# A nanobody against SETD9, mutation by mutation

On the surface of human SET domain-containing protein 9 (SETD9), an arginine-bearing helical stretch runs into a loop containing leucine, glycine and proline, with a methionine from another helix nearby. This is the patch our nanobody covers. Every structure and outcome here comes from computation, and none has been measured.

Target sequence: MPGRLLRGLWQRWRRYKYRFVPWIALNLSHNPRTLRYVPEESKDKVISDEDVLGTLLKVFQALFLNDFNKQSEILSMLPESVKSKYQDLLAVEHQGVKLLENRHQQQSTFKPEEILYKTLGFSVAQATSSLISAGKGVFVTKGLVPKGAVVSMYPGTVYQKYEPIFFQSIGNPFIFRCLDGVLIDGNDKGISKVVYRSCNGRDRLGPLKMSDSTWLTSEIHNPLAVGQYVNNCSNDRAANVCYQEFDVPAVFPIELKQYLPNIAYSYDKQSPLRCVVLVALRDINQGEELFSNYYTIVS

Starting nanobody: QVQLQESGGGLVQPGGSLRLSCAASGFRFSHYSMNWVRQAPEKGLEWVSAITSSGGDTYYKDSVKGRFTVSRDNAKNTLYLQMNSLKPEDAAQYYCAKHTRSKARFDYRGQGTQVTVSS

The predicted pose of the binder on its target:
Amino acid sequence: MPGRLLRGLWQRWRRYKYRFVPWIALNLSHNPRTLRYVPEESKDKVISDEDVLGTLLKVFQALFLNDFNKQSEILSMLPESVKSKYQDLLAVEHQGVKLLENRHQQQSTFKPEEILYKTLGFSVAQATSSLISAGKGVFVTKGLVPKGAVVSMYPGTVYQKYEPIFFQSIGNPFIFRCLDGVLIDGNDKGISKVVYRSCNGRDRLGPLKMSDSTWLTSEIHNPLAVGQYVNNCSNDRAANVCYQEFDVPAVFPIELKQYLPNIAYSYDKQSPLRCVVLVALRDINQGEELFSNYYTIVS
Amino acid sequence: QVQLQESGGGLVQPGGSLRLSCAASGFRFSHYSMNWVRQAPEKGLEWVSAITSSGGDTYYKDSVKGRFTVSRDNAKNTLYLQMNSLKPEDAAQYYCAKHTRSKARFDYRGQGTQVTVSS
């Protein structure tokens, strides 16, 4: 009895302490599992980094072309090699300007969810969770998600191991800890929101944004950027997605960086930007809620 | 307090050159990407050039590519714009600027420096 009681209190303390201690103090531990609950036998990657990159580029390019009138201003500042990629679209836009002047908004205002569906064959969105008292969740709203598809992205400010994440981390259930200690703060409120916006403004190059800040608003431009609202699996709700870490390669197209829902906390860009995607573990039907096999310690 | 102070403007003939400077204080200049913007009479604010925080990458509006060069000295907290082959359409009030978390296009800019190109 005493040993079982002490074990129960210790397990409760282990989960509870993260509500009062800044994550930087906890992240100084070299134990990669102290801040994350994932079964040791879980695979870290289900699909290749090339497949992740290919999917993101396909979606982001479709989003870019959907809002083409705003993008022509951005293209004017970019190298000729980038502009030549879009030159046919610029020629069509130039020839049609008089005829389409009053209709540019209609062409450039397709909803991001519709673009996602046209591009990947499915769409996702946040809504009230099917779990009682869980708040928000993420659902497949249209189409079928095939096994191995990238379904969502975990948004937020990216902190390298040992970078100062202080008050924004206290009692924050939206902190994702990568296996190597990189943290992503996916909280869309409070200090976390302010920090993300500050980093986005810090890196902005005139009209060209280096990350997406719209995941912080009600009008999301990247429809994949809802991953912070995917609920944990339970005995009653088996996981249908997993988290997979992905480093953005140096060759990532600069004009598409505006759709990345992640930004580095550090102004010193010595490390690649870490992103986290959610990957389908099986076919997921329309109307199903997403559940992950990852547990944050603070939840 | 963020302070940006532009200098180096003046009157120049077409084809001439000017070098603008922007002295920055009140923030960690080396942490931020910086911009040059300009405003001609009766026109809105026009973005001209940008440079990353390290100075490693530079960007230019098409109309100034090959003629203007942006640079920075993080040790001196100073941003520069070398303007060569100036044209009458380059005449404007020039500002250095940075973004922040506001929705405004540029949240902080200095008083500007006037560039006049005689025809």
């Amino acid at each position: 009895m005493p040993g079982r009681l002490l074990r129960g209190l210790w397990q409760r303390w282990r989960r509870y302490k993260y509500r009062f201690v800044p994550w930087i103090a906890l992240n100084l531990s070299h134990n990669p599992r102290t801040l994350r609950y994932v079964p040791e036998e879980s695979k870290d990657k289900v699909i290749s980094d090339e497949d992740v990159l290919g999917t993101l580029l396909k979606v982001f390019q479709a989003l870019f072309l959907n809002d083409f009138n705003k993008q022509s201003e951005i293209l004017s500042m970019l190298p000729e090699s980038v502009k030549s990629k879009y030159q046919d679209l610029l020629a069509v836009e130039h020839q049609g300007v008089k005829l389409l002047e009053n209709r540019h908004q209609q062409q450039s205002t397709f909803k991001p969810e519709e673009i996602l569906y046209k591009t990947l064959g499915f769409s996702v969105a946040q809504a009230t969770s099917s779990l009682i008292s869980a708040g928000k969740g993420v659902f497949v709203t249209k189409g079928l998600v095939p096994k191995g598809a990238v379904v969502s992205m975990y948004p937020g400010t990216v902190y390298q191991k040992y970078e100062p994440i202080f008050f924004q981390s206290i009692g924050n259930p939206f902190i994702f800890r990568c296996l190597d200690g990189v943290l992503i703060d996916g909280n869309d409120k409070g200090i976390s929101k302010v920090v993300y916006r500050s980093c986005n403004g810090r890196d902005r190059l005139g009209p060209l944004k280096m990350s997406d800040s719209t995941w912080l608003t009600s009008e999301i431009h990247n429809p994949l950027a809802v991953g912070q609202y995917v609920n944990n699996c339970s005995n009653d709700r088996a996981a249908n997605v997993c988290y997979q870490e992905f480093d953005v390669p140096a060759v990532f197209p600069i004009e598409l960086k505006q759709y990345l829902p992640n930004i580095a906390y550090s102004y010193d860009k010595q490390s690649p930007l870490r992103c986290v995607v959610l990957v389908a573990l099986r076919d997921i039907n329309q109307g199903e809620e997403l559940f992950s096999n990852y547990y944050t310690i603070v939840s | 307090q963020v302070q940006l102070q532009e200098s180096g403007g003046g009157l120049v003939q077409p084809g001439g050159s000017l070098r603008l400077s922007c002295a920055a204080s009140g923030f960690r200049f080396s942490h931020y990407s910086m911009n040059w913007v300009r405003q001609a009479p009766e026109k809105g604010l026009e973005w001209v050039s940008a440079i990353t925080s390290s100075g490693g990458d530079t960007y230019y509006k098409d109309s100034v590519k090959g003629r203007f060069t942006v640079s920075r000295d993080n040790a001196k907290n100073t941003l520069y714009l070398q303007m060569n082959s100036l044209k009458p359409e380059d005449a404007a009030q020039y500002y250095c600027a940075k973004h922040t978390r506001s929705k405004a296009r540029f949240d902080y800019r200095g008083q500007g420096t006037q560039v006049t190109v005689s025809s």

Numbering is sequential along each chain, with no antibody scheme. The nanobody's binding loops initially divide the site: CDR1 meets target R202, D203, G206 and Y267, CDR2 covers M77 and L205, and CDR3 reaches the stretch from V194 to R204. Framework residues also touch the target, mainly around M77.

Each candidate is made from the best design so far, the incumbent, and compared with it.

## A50→T and T52→D

This CDR2 pair ranks far worse. Binder A50 and T52 both rest against target L205, and the mutant cannot be placed reliably. Crowding at 50 or a charge beside the greasy leucine could be responsible, but the pair doesn't separate them.

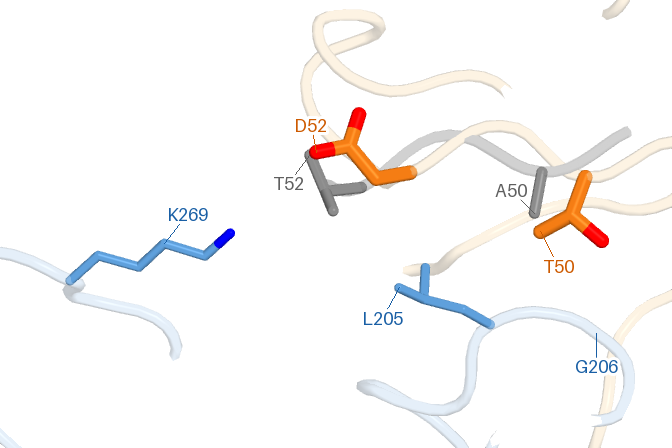
A50→T and T52→D near target L205, G206 and K269, with old side chains gray, new ones orange and target residues blue. These views use one predicted model apiece and draw its polar contacts as dashes; the discussion ignores those that don't recur across predictions.

## A50→M and T52→D

Computed binding again falls sharply. Methionine is hydrophobic like target L205 but much longer than alanine, and no trustworthy binding geometry emerges. The shared aspartate is a suspect, although position 50 may simply have little room.

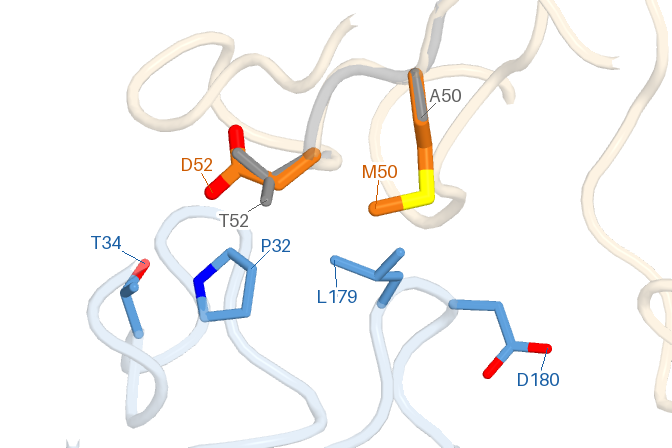
A50→M and T52→D, with the old binder overlaid on the new pose near target P32, T34, L179 and D180.

## A104→D

This CDR3 mutation ranks better and is carried forward. Binder A104 has no consistent partner, whereas D104 makes a hydrogen bond to target R204 through backbone. An acid plausibly suits this arginine-rich patch, though no salt bridge appears. The gain comes despite binder H31 losing its hydrogen bond to target Y267, and binder R101 slipping off target R197.

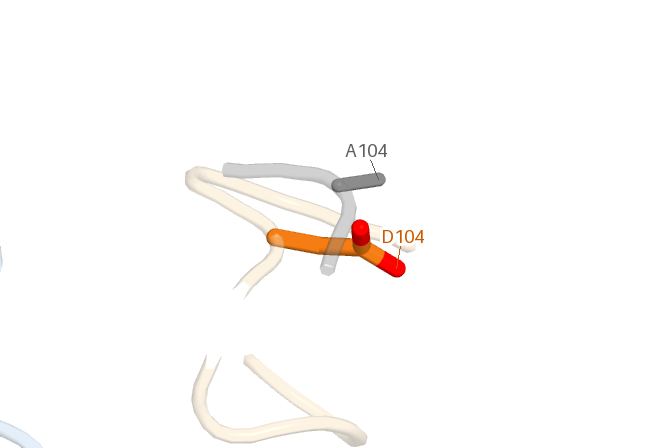
A104→D, with no target residue close enough to draw.

## Y59→H

Histidine at this CDR2 position is expected to hurt badly. The incumbent's Y59 lies across target M77, L205 and I254, all hydrophobic. A smaller, more polar ring probably covers them poorly, though the mutant's placement is too uncertain to tell.

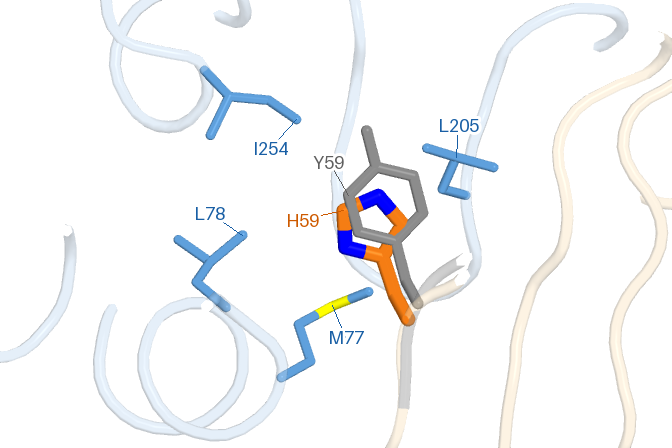
Y59→H beside target M77, L78, L205 and I254.

## S33→G

The candidate ranks far below the incumbent. In CDR1, S33 touches target D203 and shares a backbone-to-backbone hydrogen bond with target R202. Glycine could in principle keep that bond, but its flexibility may unsettle the loop, and the prediction finds no dependable pose.

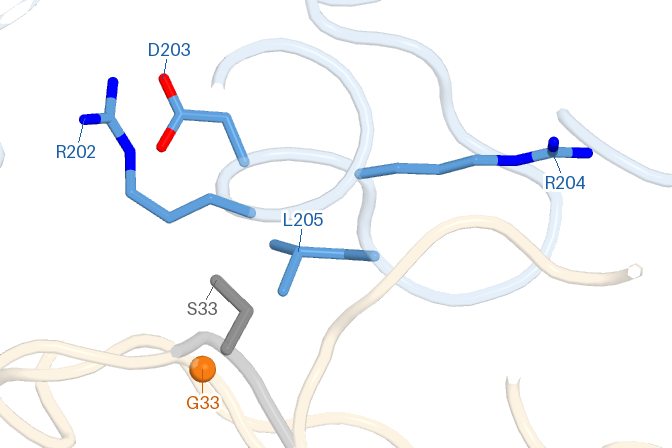
S33→G alongside target R202, D203, R204 and L205.

## R101→W

The ranking is essentially unchanged, so the incumbent stays. Its R101, in CDR3, only grazes target G201. Tryptophan lies against target V194, R197 and S198 and adds a backbone hydrogen bond with R197. Meanwhile binder R105 comes near target R204, and repulsion between them may offset the added contact.

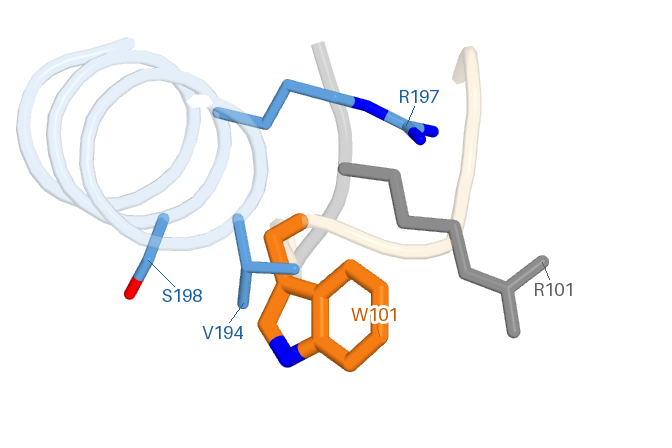
R101→W against target V194, R197 and S198.

## R101→Q

Glutamine also comes out about level and is not kept. Like arginine, it just brushes target G201. Elsewhere, binder H31 regains its hydrogen bond to target Y267, while binder K65 bonds to the backbone of target M77 and leaves the like-charged K83. These shifts bring no clear predicted benefit.

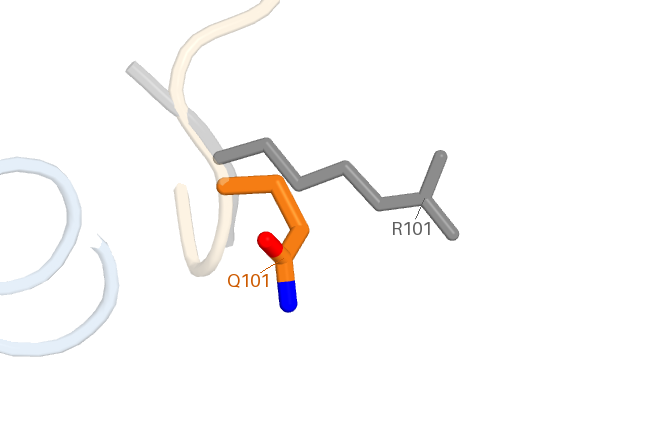
R101→Q, with no target residue within drawing distance.

## R101→Y

Computed binding goes up slightly, and Y101 joins the incumbent. In place of arginine's glancing touch on target G201, the ring settles against V194, R197 and S198 on the target helix. That packing may help, but tryptophan reaches the same residues without a gain, so coverage alone doesn't explain it.

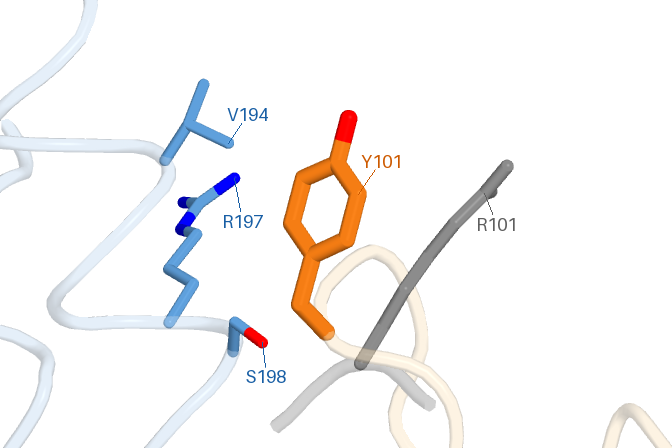
R101→Y against target V194, R197 and S198.

## Y59→D

This candidate ranks much worse. It removes the binder ring covering target M77, L205 and I254, and yields no credible pose. As with histidine, lost hydrophobic contact is a likely cause, perhaps compounded by the cost of burying a charge.

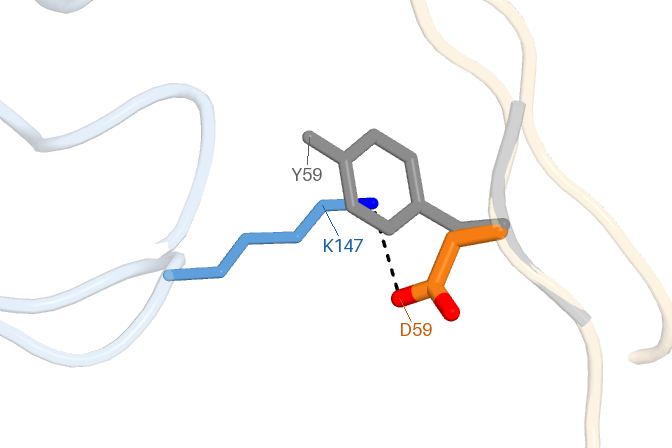
Y59→D, with the old binder superimposed on the new pose near target K147.

## N35→S

Computed binding drops steeply. N35, in CDR1, hydrogen-bonds to the backbone of target G206. Serine is also polar but may be too short to span the gap, and the mutant's position on the target is unresolved.

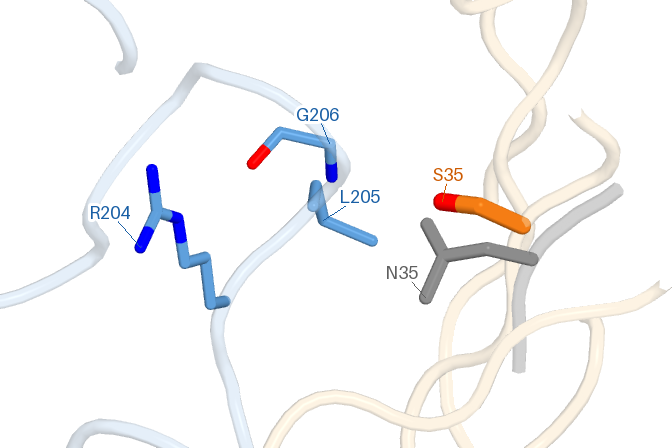
N35→S near target R204, L205 and G206.

## A50→Y and H99→Q

Together, these mutations are expected to hurt greatly. In the incumbent, A50 touches target L205, and H99 in CDR3 meets target G201 and R204. The mutant docks differently, with Y50 against target P249 and Q99 skimming target K45, E245 and D247. Tyrosine may be too bulky for the original fit, but neither mutation is tested alone.

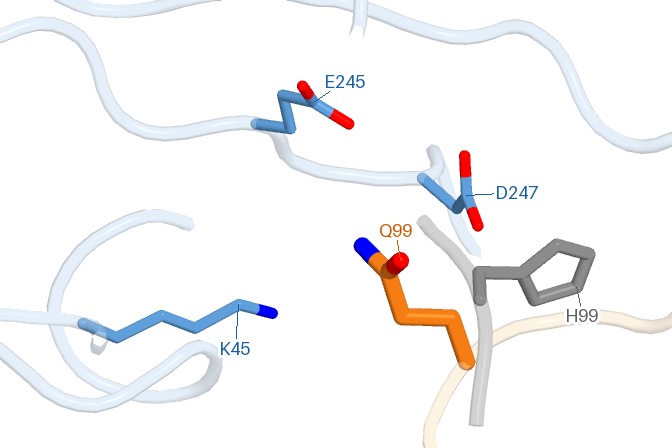
H99→Q, with the old binder overlaid on the new pose near target K45, E245 and D247.

## H99→Y and K103→S

This CDR3 pair ranks slightly better and becomes the incumbent. Y99 keeps histidine's contacts with target G201 and R204, and extends to G206, hydrogen-bonding to its backbone. Binder position 103 has no stable partner before or after. The contacts point toward tyrosine, though removing a positive charge near an arginine-rich surface could also contribute.

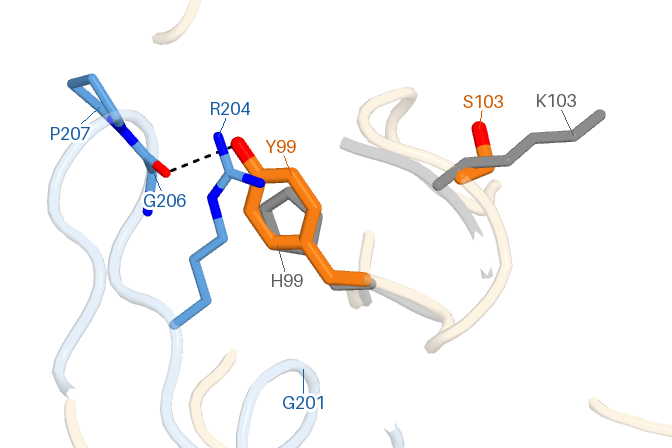
H99→Y and K103→S with target G201, R204, G206 and P207.

## H31→W and S102→A

Computed binding holds about steady, and neither mutation is kept. In CDR1, W31 leans on target Y267 as histidine does. In CDR3, A102 touches target R197 and N200 and bonds backbone to backbone with R197, where serine has no lasting contact.

Elsewhere, hydrogen bonds come and go, binder K65 loses contact with target M77, and binder D62 approaches the like-charged target E101. Gains and losses may cancel.

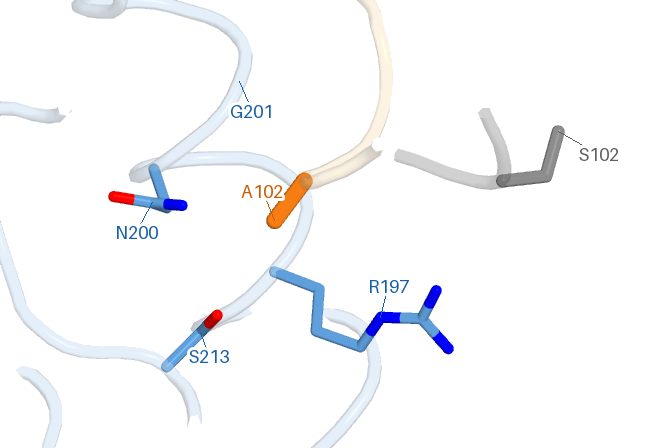
S102→A, with the old binder superimposed on the new pose beside target R197, N200, G201 and S213.

## N35→Y and Y59→L

The ranking is far worse for this pair. Binder N35 bonds to the backbone of target G206, while Y59 now covers target M77, L78, L205 and I254. The mutant has no reliable placement. Tyrosine may crowd position 35, and leucine may cover less than the ring it replaces; either could account for the drop.

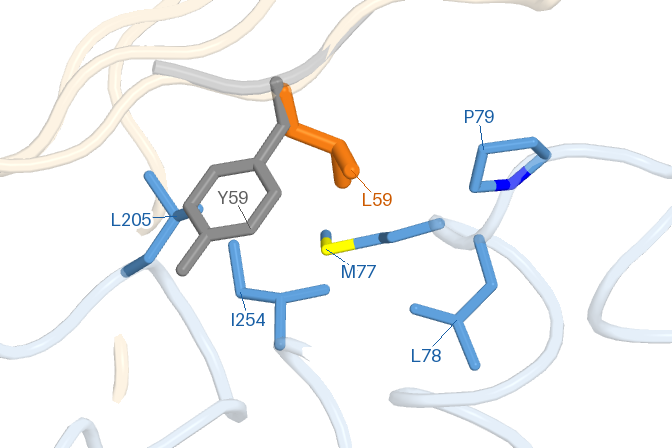
Y59→L, with the old binder overlaid on the new pose near target M77, L78, P79, L205 and I254.

## H31→Y and S102→D

These mutations are expected to help, and both are carried forward. Y31 preserves the contact with target Y267. Unlike the unengaged serine, D102 nestles against target R197 and N200, forming a salt bridge with R197 and hydrogen bonds to N200 and S213. Binder S33 and S103 also gain backbone-mediated hydrogen bonds to target D203 and R204, respectively.

An acid beside an arginine and polar neighbors is an appealing explanation, but Y31 may share the credit.

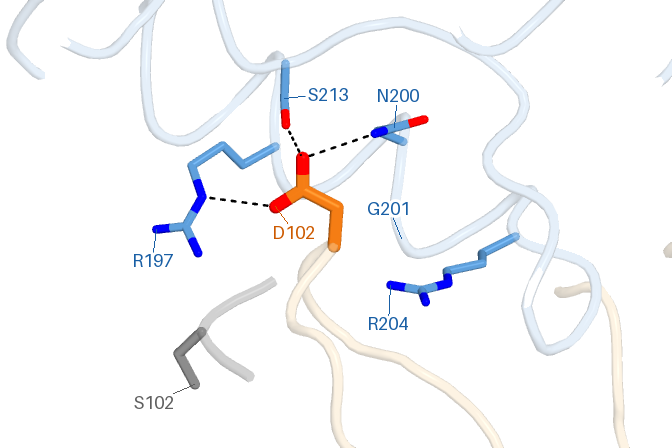
S102→D, with the old binder superimposed on the new pose among target R197, N200, G201, R204 and S213.

## D102→T

Computed binding goes down, so aspartate stays. Threonine loses the salt bridge to target R197 and the hydrogen bonds to N200 and S213, and finds no steady replacement. Binder Y101 also leaves R197, and new hydrogen bonds elsewhere, including binder S54 to target K269, apparently don't compensate. This single mutation supports a contribution from D102 itself.

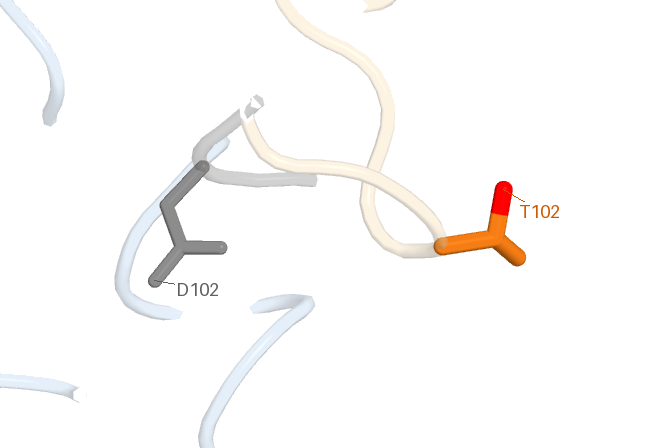
D102→T, with the old binder overlaid on the new pose and no target residue close enough to draw.

## The final design: H31→Y, H99→Y, R101→Y, S102→D, K103→S and A104→D

The best design in the series is the candidate that adds H31→Y and S102→D. It ranks far better than the start, and its interface is predicted with confidence.

Final nanobody: QVQLQESGGGLVQPGGSLRLSCAASGFRFSYYSMNWVRQAPEKGLEWVSAITSSGGDTYYKDSVKGRFTVSRDNAKNTLYLQMNSLKPEDAAQYYCAKYTYDSDRFDYRGQGTQVTVSS

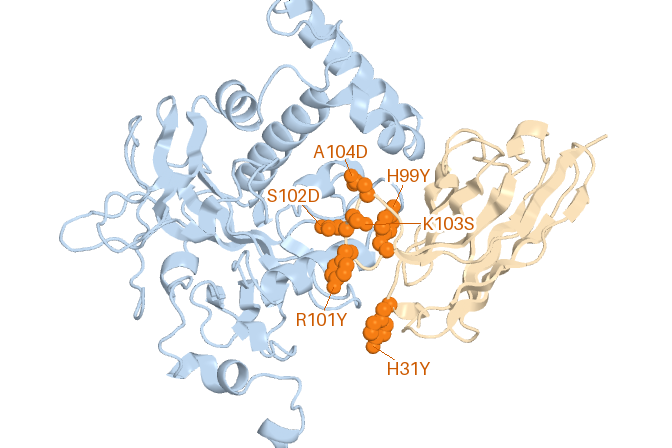
The whole final complex, with SETD9 pale blue, the nanobody pale orange and side chains that differ from the start as orange spheres.

## What SETD9 wants from a binder

The predictions favor a close fit around target M77, L205 and G206. On the binder, that means tyrosine at 59 over the hydrophobic patch, small uncharged residues at 50 and 52, and asparagine at 35 reaching the target backbone. Serine at 33 sits against target R202 and D203, and a ring at 31 meets target Y267. Framework W47, D62 and K65 also make contact, but are never varied.

In CDR3, the predictions favor aspartate at 102, facing target R197, and at 104. Tyrosine at 101 has a slight edge, as does tyrosine at 99 paired with serine at 103.

They disfavor glycine at binder position 33, serine at 35, smaller polar residues at 59 and threonine at 102. Extra bulk at 35 or 50 and an acid at 52 also look risky, although those appear only in paired mutations.